A nanobody against a bacterial DUF2750 domain-containing protein

The site on this bacterial DUF2750 domain-containing protein is a mostly helical surface where leucines, isoleucines and aromatic rings lie among polar side chains. A binder has to cover the greasy groups without stranding the polar ones away from water or a hydrogen-bond partner. All structures and outcomes here are computed predictions of the interface, not measurements.

Target: MSQSSAQLIQFFTEITKYGVVWTIKDDSGFPAPLGTDGRRTMPFWSSQTRAENIIRNVPAYHKFQSSSIDLNKFQTSWLSGLRQDKLLVGTNWTGRTATGFDLEPEQVLKNIEYYASLLAQIH

Starting nanobody: EVQLVESGGGLVQPGRSLTLSCAASGSTFSNSLMGWYRQAPGKQRELVAAILGPLSLYADSVKGRFTISRDNAKNSIYLQMNSLRPEDTALYYCARINVLDPNKVYWGQGTQVTVSS

A model of the two together, with the target as the first chain:
């Protein structure tokens, strides 16, 4: 039960610490499955290992490959594109159902800024 | 030493409202996820609402009915629960998760909420 909260926290701390965001793609592009709320969500991970675990463990994604995105590019280009397309951001989806917290792109941007500031103050 | 003290639970009728409070002592409030979790008999503990920096999160089952808020001066968070339903009956826990060690969760003792006609 605390695992979902930990995955969300780790998404932000790891991408801000290491400067990279991971996604998965196939020949047709990036997945954006439809959620129960009628919104499509594009998933992202804070490490390659997390993305590869999904590829390995979720049959729908077996033919996908992990792909990295520079954090600055994610903030300046990807999030604005996702907002325009009305997509949610999936954060560190895990398990056989590939689920986690899904956030608005604006929420993700504000939290990246929050974590970057917090981590700089601690060190 | 971190302590979390919940209050505000009770027995209420369906459709009524209740406000839970959680006071944190001995720790910095700003570097933590703070939130409310609940556990009904025979079920797993589940997230109800949480505050993480500028982000407020809600379980789908409570969106539009529950509101989490924080008061930094009192080192406290609150859960306003409106339009209560029998399925909201549970032991409600305040929780703190440090952003630097997110696999460790600090729990309060819990406050019982019972919604019954």
């Amino acid at each position: 039960m605390s695992q979902s909260s930990a995955q969300l926290i780790q998404f932000f701390t790891e991408i801000t610490k290491y400067g990279v965001v991971w996604t998965i793609k196939d020949d047709s592009g990036f997945p954006a499955p439809l959620g129960t709320d009628g919104r499509r969500t594009m998933p992202f991970w804070s490490s390659q290992t997390r993305a590869e675990n999904i590829i390995r463990n979720v049959p729908a994604y077996h033919k996908f490959q992990s792909s990295s995105i520079d954090l600055n590019k994610f903030q300046t280009s990807w999030l604005s594109g996702l907002r325009q397309d009305k997509l949610l951001v999936g954060t560190n989806w895990t398990g056989r159902t590939a689920t986690g917290f899904d956030l608005e792109p604006e929420q993700v941007l504000k939290n990246i800024e929050y974590y970057a500031s917090l981590l700089a103050q601690i060190h | 030493e971190v302590q979390l003290v919940e209050s505000g639970g009770g027995l209420v009728q369906p459709g009524r409202s209740l406000t839970l409070s959680c006071a944190a002592s001995g720790s910095t409030f700003s570097n933590s996820l703070m939130g409310w979790y609940r556990q009904a008999p025979g079920k797993q503990r589940e997230l109800v609402a949480a505050i993480l920096g500028p982000l407020s999160l809600y379980a789908d089952s409570v969106k539009g009915r529950f509101t989490i808020s924080r008061d930094n001066a009192k080192n406290s968070i609150y859960l306003q629960m409106n339009s209560l339903r029998p399925e909201d009956t549970a032991l409600y826990y305040c929780a703190r998760i440090n952003v630097l060690d997110p696999n460790k969760v600090y729990w309060g003792q819990g406050t019982q909420v019972t919604v019954s006609s």

Numbering is sequential along each chain, not by an antibody scheme. Each step mutates the current lead, initially the starting nanobody.

Step 1 is L33W/G53L/P54I. In CDR1, binder Leu33 rests on target Ile9. In CDR2, Gly53 grazes target Tyr114, and Pro54 lies against target Lys110, Asn111 and Tyr114. Predicted binding after these mutations is weaker, and they are dropped. No reliable pose emerges; three larger side chains may crowd the helices.

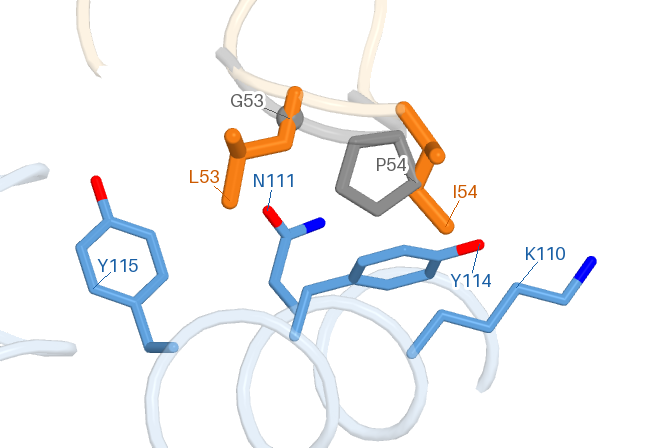
P54I and G53L, with old side chains gray, new ones orange, and target Lys110, Asn111, Tyr114 and Tyr115 blue. These views use one predicted model apiece and draw its polar contacts as dashes; the text goes by what most predictions agree on, which may be fewer bonds.

Step 2, N31G/L52K, changes CDR1 Asn31, which touches target Leu118, and CDR2 Leu52, which sits among target Leu8, Ile9 and Tyr115. If we introduce the pair, we expect looser binding, so the lead stands. The pose is uncertain, but a lysine charge among hydrophobic neighbors is a plausible cost.

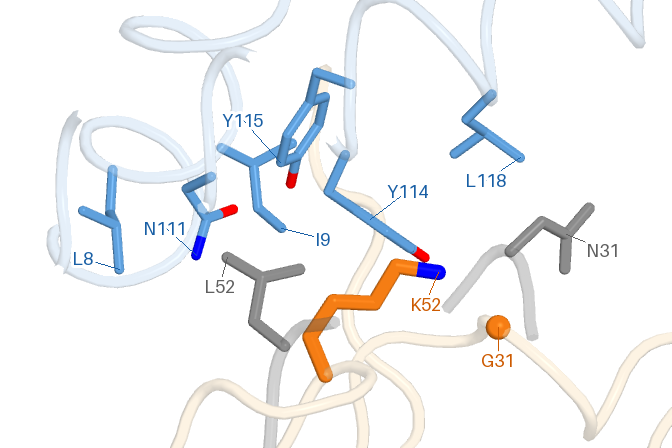
L52K and N31G laid onto the earlier pose, near target Leu8, Ile9, Tyr115 and Leu118.

Step 3, L55H, replaces a CDR2 leucine lying against target Leu103 and Gln107. Modelled binding with L55H worsens, and leucine stays. The variant cannot be placed reliably; polar histidine probably matches target Leu103 less well.

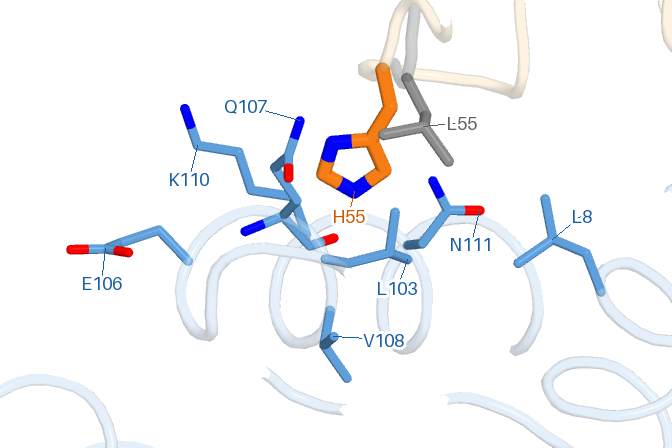
L55H laid onto the earlier pose, near target Leu103, Gln107 and Asn111.

Step 4, L52A/G53M/P54I, alters three consecutive CDR2 residues whose contacts run from target Leu8 and Ile9 to Tyr114 and Tyr115. Computed binding afterward is weaker, and the lead is unchanged. With no dependable pose, lost packing at binder position 52 cannot be separated from a reshaped glycine-proline turn.

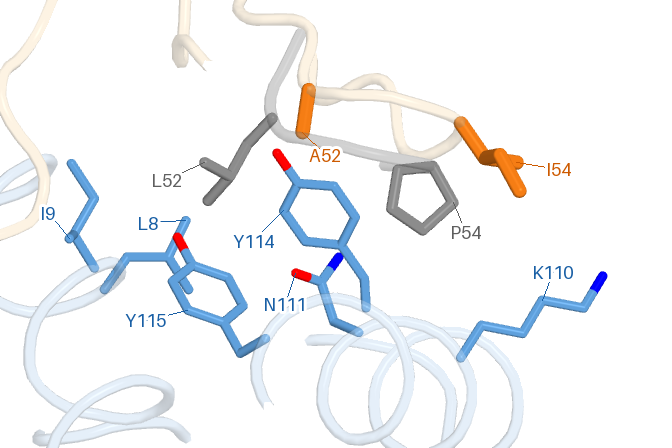
L52A and P54I laid onto the earlier pose, near target Leu8, Ile9, Tyr114 and Tyr115.

Step 5, G53L/P54L/V99F, changes that turn beside target Tyr114 along with CDR3 Val99, which contacts target Ile9, Tyr115 and Leu118. If we introduce all three, the prediction is looser binding, and none is kept. The new contacts are unresolved, though excess bulk in either loop could be responsible.

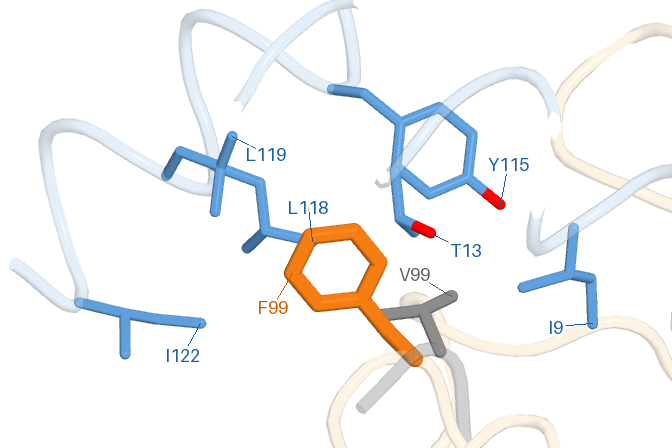
V99F near target Ile9, Tyr115 and Leu118.

Step 6 is S30R/V99A. CDR1 Ser30 makes a backbone hydrogen bond to target Tyr114, and binder Val99 sits against target Ile9, Tyr115 and Leu118. Predicted binding with the pair improves, making this the current lead. Binder Arg30 has no consistent contact, and Ala99 only brushes target Ile9, Thr13 and Leu118. These contacts do not explain the gain, and neither mutation can be credited alone.

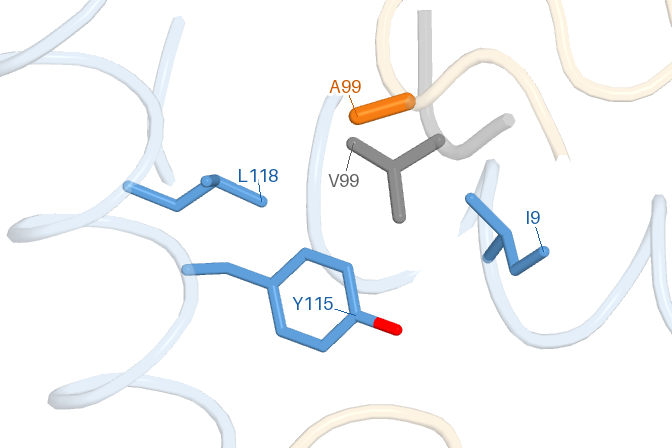
V99A near target Ile9, Tyr115 and Leu118.

Step 7, G53E, adds an acidic side chain where the CDR2 glycine skims target Tyr114. Modelled binding after G53E is far weaker, so glycine remains. No credible pose results. Since variants carrying leucine or methionine here also lose ground, the turn may need glycine's small size or backbone freedom.

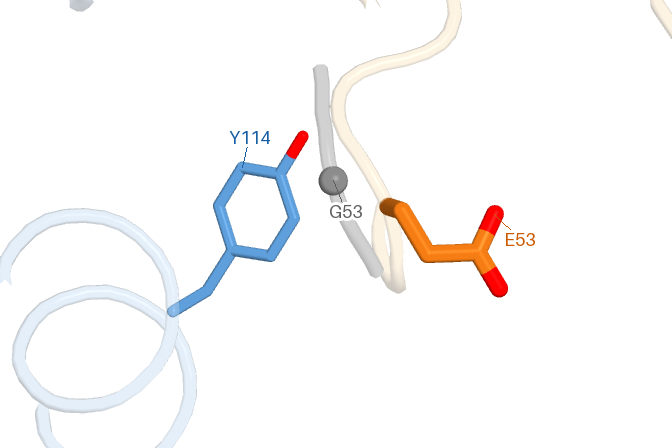
G53E laid onto the earlier pose, beside target Tyr114.

Step 8, N103S, shortens a CDR3 residue in glancing contact with target Gln10. If we introduce it, we expect looser binding, and asparagine is retained. The serine finds no lasting partner and the nanobody adopts a different pose. So faint a contact hardly explains the loss; asparagine may help shape the loop.

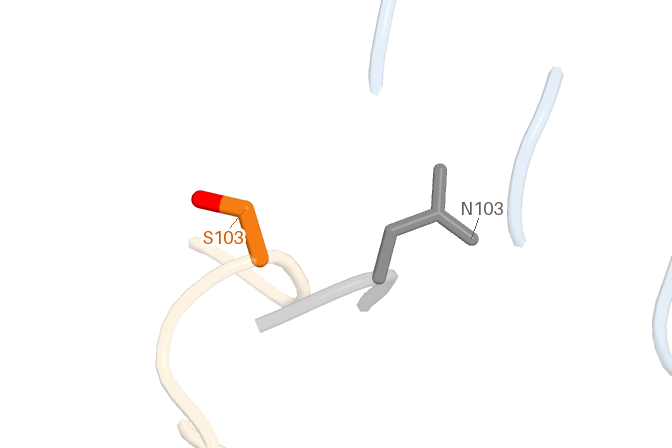
N103S with the old binder laid onto the new pose, and no target residue close enough to draw.

Step 9, L52Y, puts an aromatic ring where CDR2 Leu52 now touches target Ile9. Computed binding with L52Y worsens greatly, and it is discarded. Placement is uncertain, but tyrosine may be too large for a space that suits leucine.

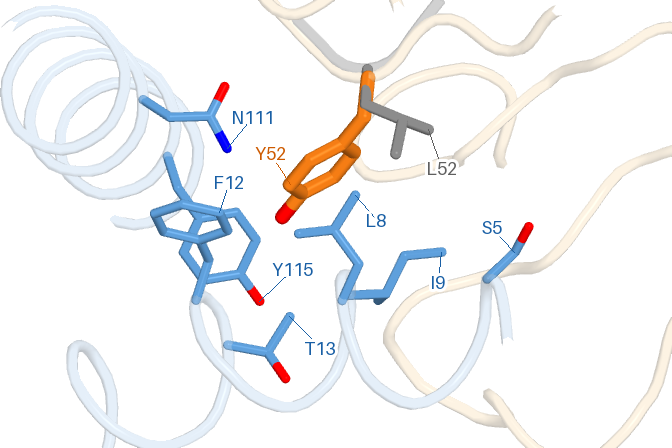
L52Y near target Leu8, Ile9, Phe12 and Tyr115.

Step 10, N31R, lengthens the CDR1 residue resting on target Leu118. Predicted binding after N31R is stronger, and it joins the current lead. Arginine keeps that contact and hydrogen-bonds to target Gln121, while binder Leu55 gains target Asn111 and binder Ala99 gains target Tyr115. The long side chain probably covers the leucine while carrying its polar tip to the glutamine.

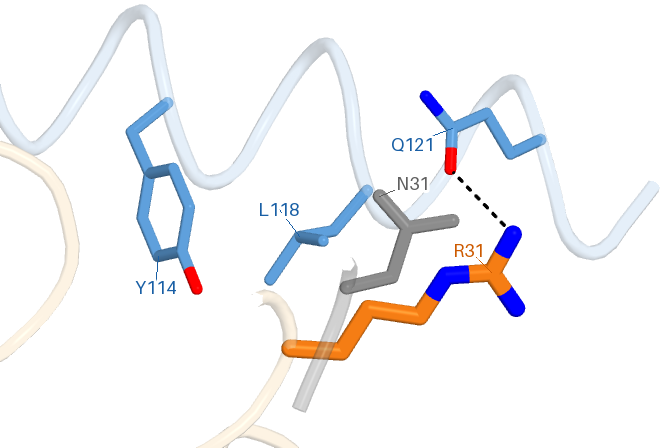
N31R near target Tyr114, Leu118 and Gln121.

Step 11 is L55R/L57M/P102E. CDR2 Leu55 contacts target Leu103, Gln107 and Asn111; CDR2 Leu57 covers target Leu8 and Phe101; CDR3 Pro102 meets target Ala6, Ile9 and Gln10. If we introduce the set, we expect much looser binding, so the lead stands. No trustworthy pose appears, and burying two new charges is a likely penalty.

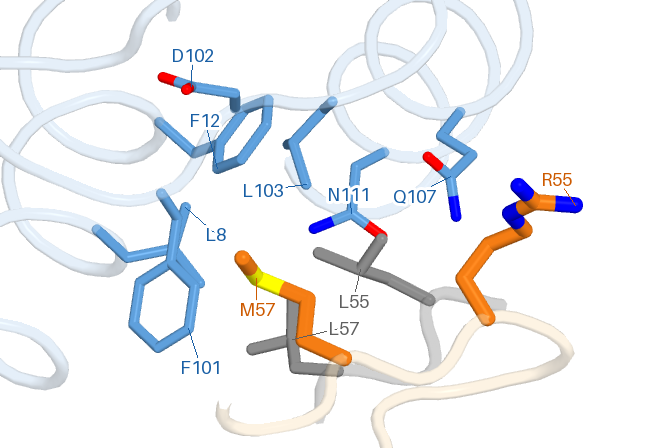
L55R and L57M laid onto the earlier pose, near target Leu8, Phe101, Leu103 and Gln107.

Step 12, P54T/L55A/I97T, changes two CDR2 residues lying along the target from Leu103 to Tyr114, plus CDR3 Ile97, which touches target Ile9. Modelled binding with these worsens sharply, and they are dropped. The pose is unresolved, but both loops plausibly lose useful nonpolar surface.

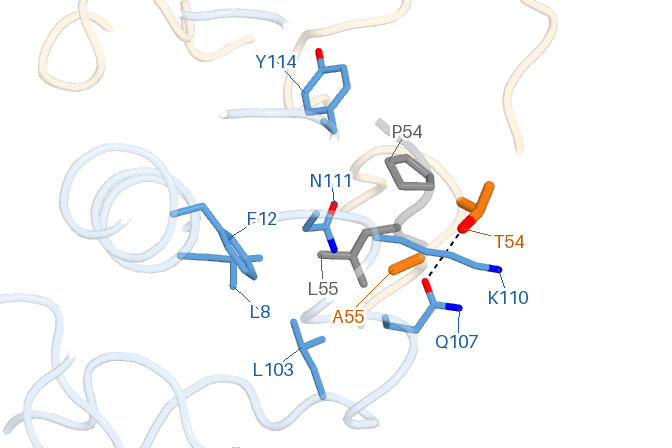
L55A and P54T near target Leu103, Gln107, Asn111 and Tyr114.

Step 13 is R30V/L52I/I97H. Binder Arg30 now makes the backbone hydrogen bond to target Tyr114, binder Leu52 contacts target Leu8 and Tyr115, and binder Ile97 meets target Ile9. Computed binding afterward is far weaker, leaving the lead unchanged. Without a reliable structure, histidine's polarity and isoleucine's different branching are only candidate causes.

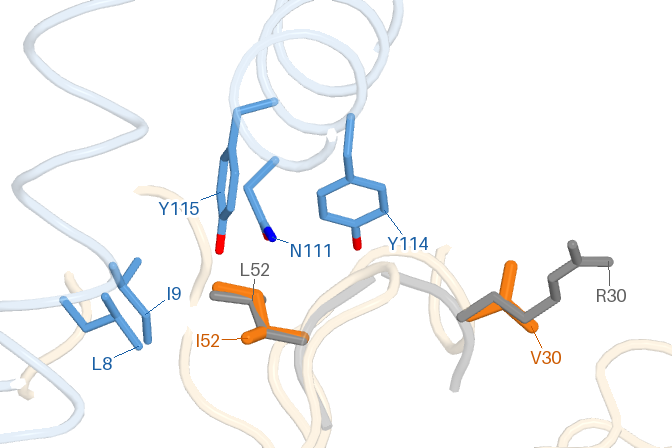
L52I and R30V near target Leu8, Tyr114 and Tyr115.

Step 14, L52H/L55N/S56I, lies within CDR2, where Leu52 touches target Leu8 and Tyr115, Leu55 touches target Leu103, Gln107 and Asn111, and Ser56 grazes target Gln107. If we introduce these, the prediction is much looser binding, and none is kept. The complex is poorly defined, perhaps because two packed leucines become polar together.

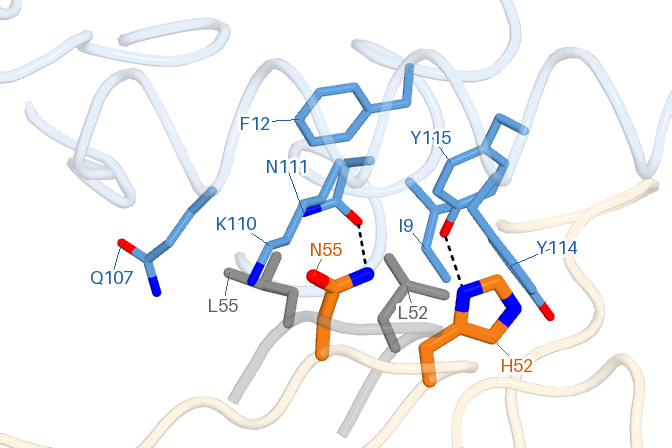
L52H and L55N near target Ile9, Gln107, Asn111 and Tyr115.

Step 15, L33M, exchanges the CDR1 leucine on target Ile9 for an unbranched side chain. Predicted binding with L33M improves, and it is carried forward. Methionine reaches target Ser5 as well as Ile9, although binder Ala99 loses target Tyr115. A slender, flexible chain may fit where the tryptophan of step 1 could not.

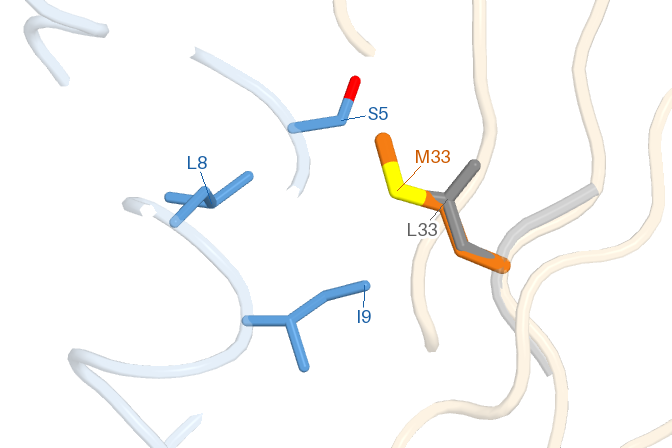
L33M near target Ser5, Leu8 and Ile9.

Step 16, V105Q, replaces the CDR3 valine lying against target Met1. Modelled binding after V105Q is far weaker, so valine stays. No convincing pose is found; a polar amide probably makes a poor partner for the target's methionine.

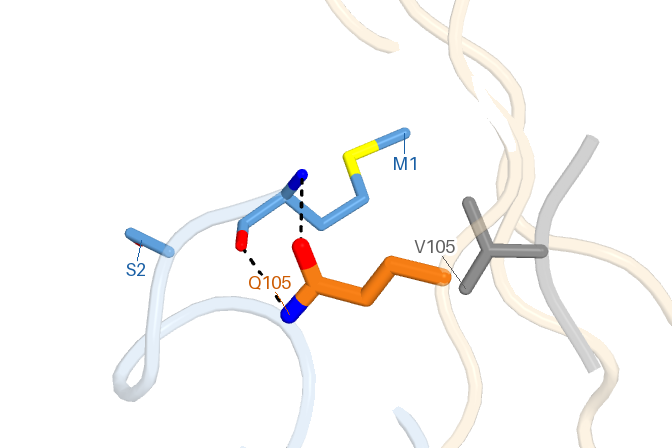
V105Q near target Met1 and Ser2.

Step 17 is S56L/P102V/K104D. CDR2 Ser56 skims target Gln107, CDR3 Pro102 contacts target Ala6, Ile9 and Gln10, and CDR3 Lys104 has no regular target partner. If we introduce all three, we expect tighter binding, and this becomes the current lead. Each new residue repeats its predecessor's contact pattern, while binder Ala99 regains target Tyr115. CDR3 may settle more favorably, but the contacts single out no mutation.

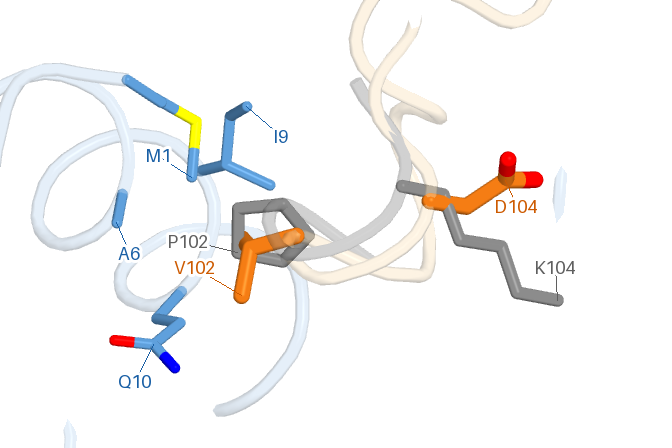
P102V and K104D near target Met1, Ala6, Ile9 and Gln10.

The best design overall carries S30R/N31R/L33M/S56L/V99A/P102V/K104D. Its interface is modelled with confidence, and its predicted binding is far better than that of the start.

Final nanobody: EVQLVESGGGLVQPGRSLTLSCAASGSTFRRSMMGWYRQAPGKQRELVAAILGPLLLYADSVKGRFTISRDNAKNSIYLQMNSLRPEDTALYYCARINALDVNDVYWGQGTQVTVSS

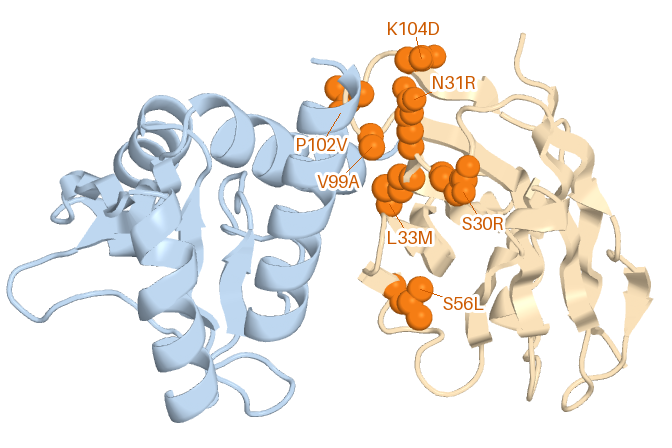
The whole final complex, target pale blue and binder pale orange, with side chains that differ from the start as orange spheres.

The predictions favor a binder that covers this site with moderately sized hydrophobic side chains. In CDR2, that means Leu52 on target Tyr115, Leu55 on target Leu103, Gln107 and Asn111, Leu57 on target Leu8 and Phe101, and the Gly53-Pro54 turn beside target Tyr114. Binder Met33, Ile97 and Val102 surround target Ile9, binder Val105 covers target Met1, and binder Ala99 and Leu100 meet target Tyr115. Framework Tyr37, Leu47 and Trp107 contact target Ser5, Phe101 and Met1 respectively, but remain untested.

Arginine is favored at binder position 31, over target Leu118, although its hydrogen bond to target Gln121 is absent from the final model, and binder Asn103 is worth keeping. Single mutations argue against tyrosine at binder position 52, glutamate at 53, and polar replacements at 55 and 105. Combined mutations suggest, less firmly, avoiding the loss of binder Pro54, polarity at 97, aromatic bulk at 33 or 99, and charge at 52 or 102.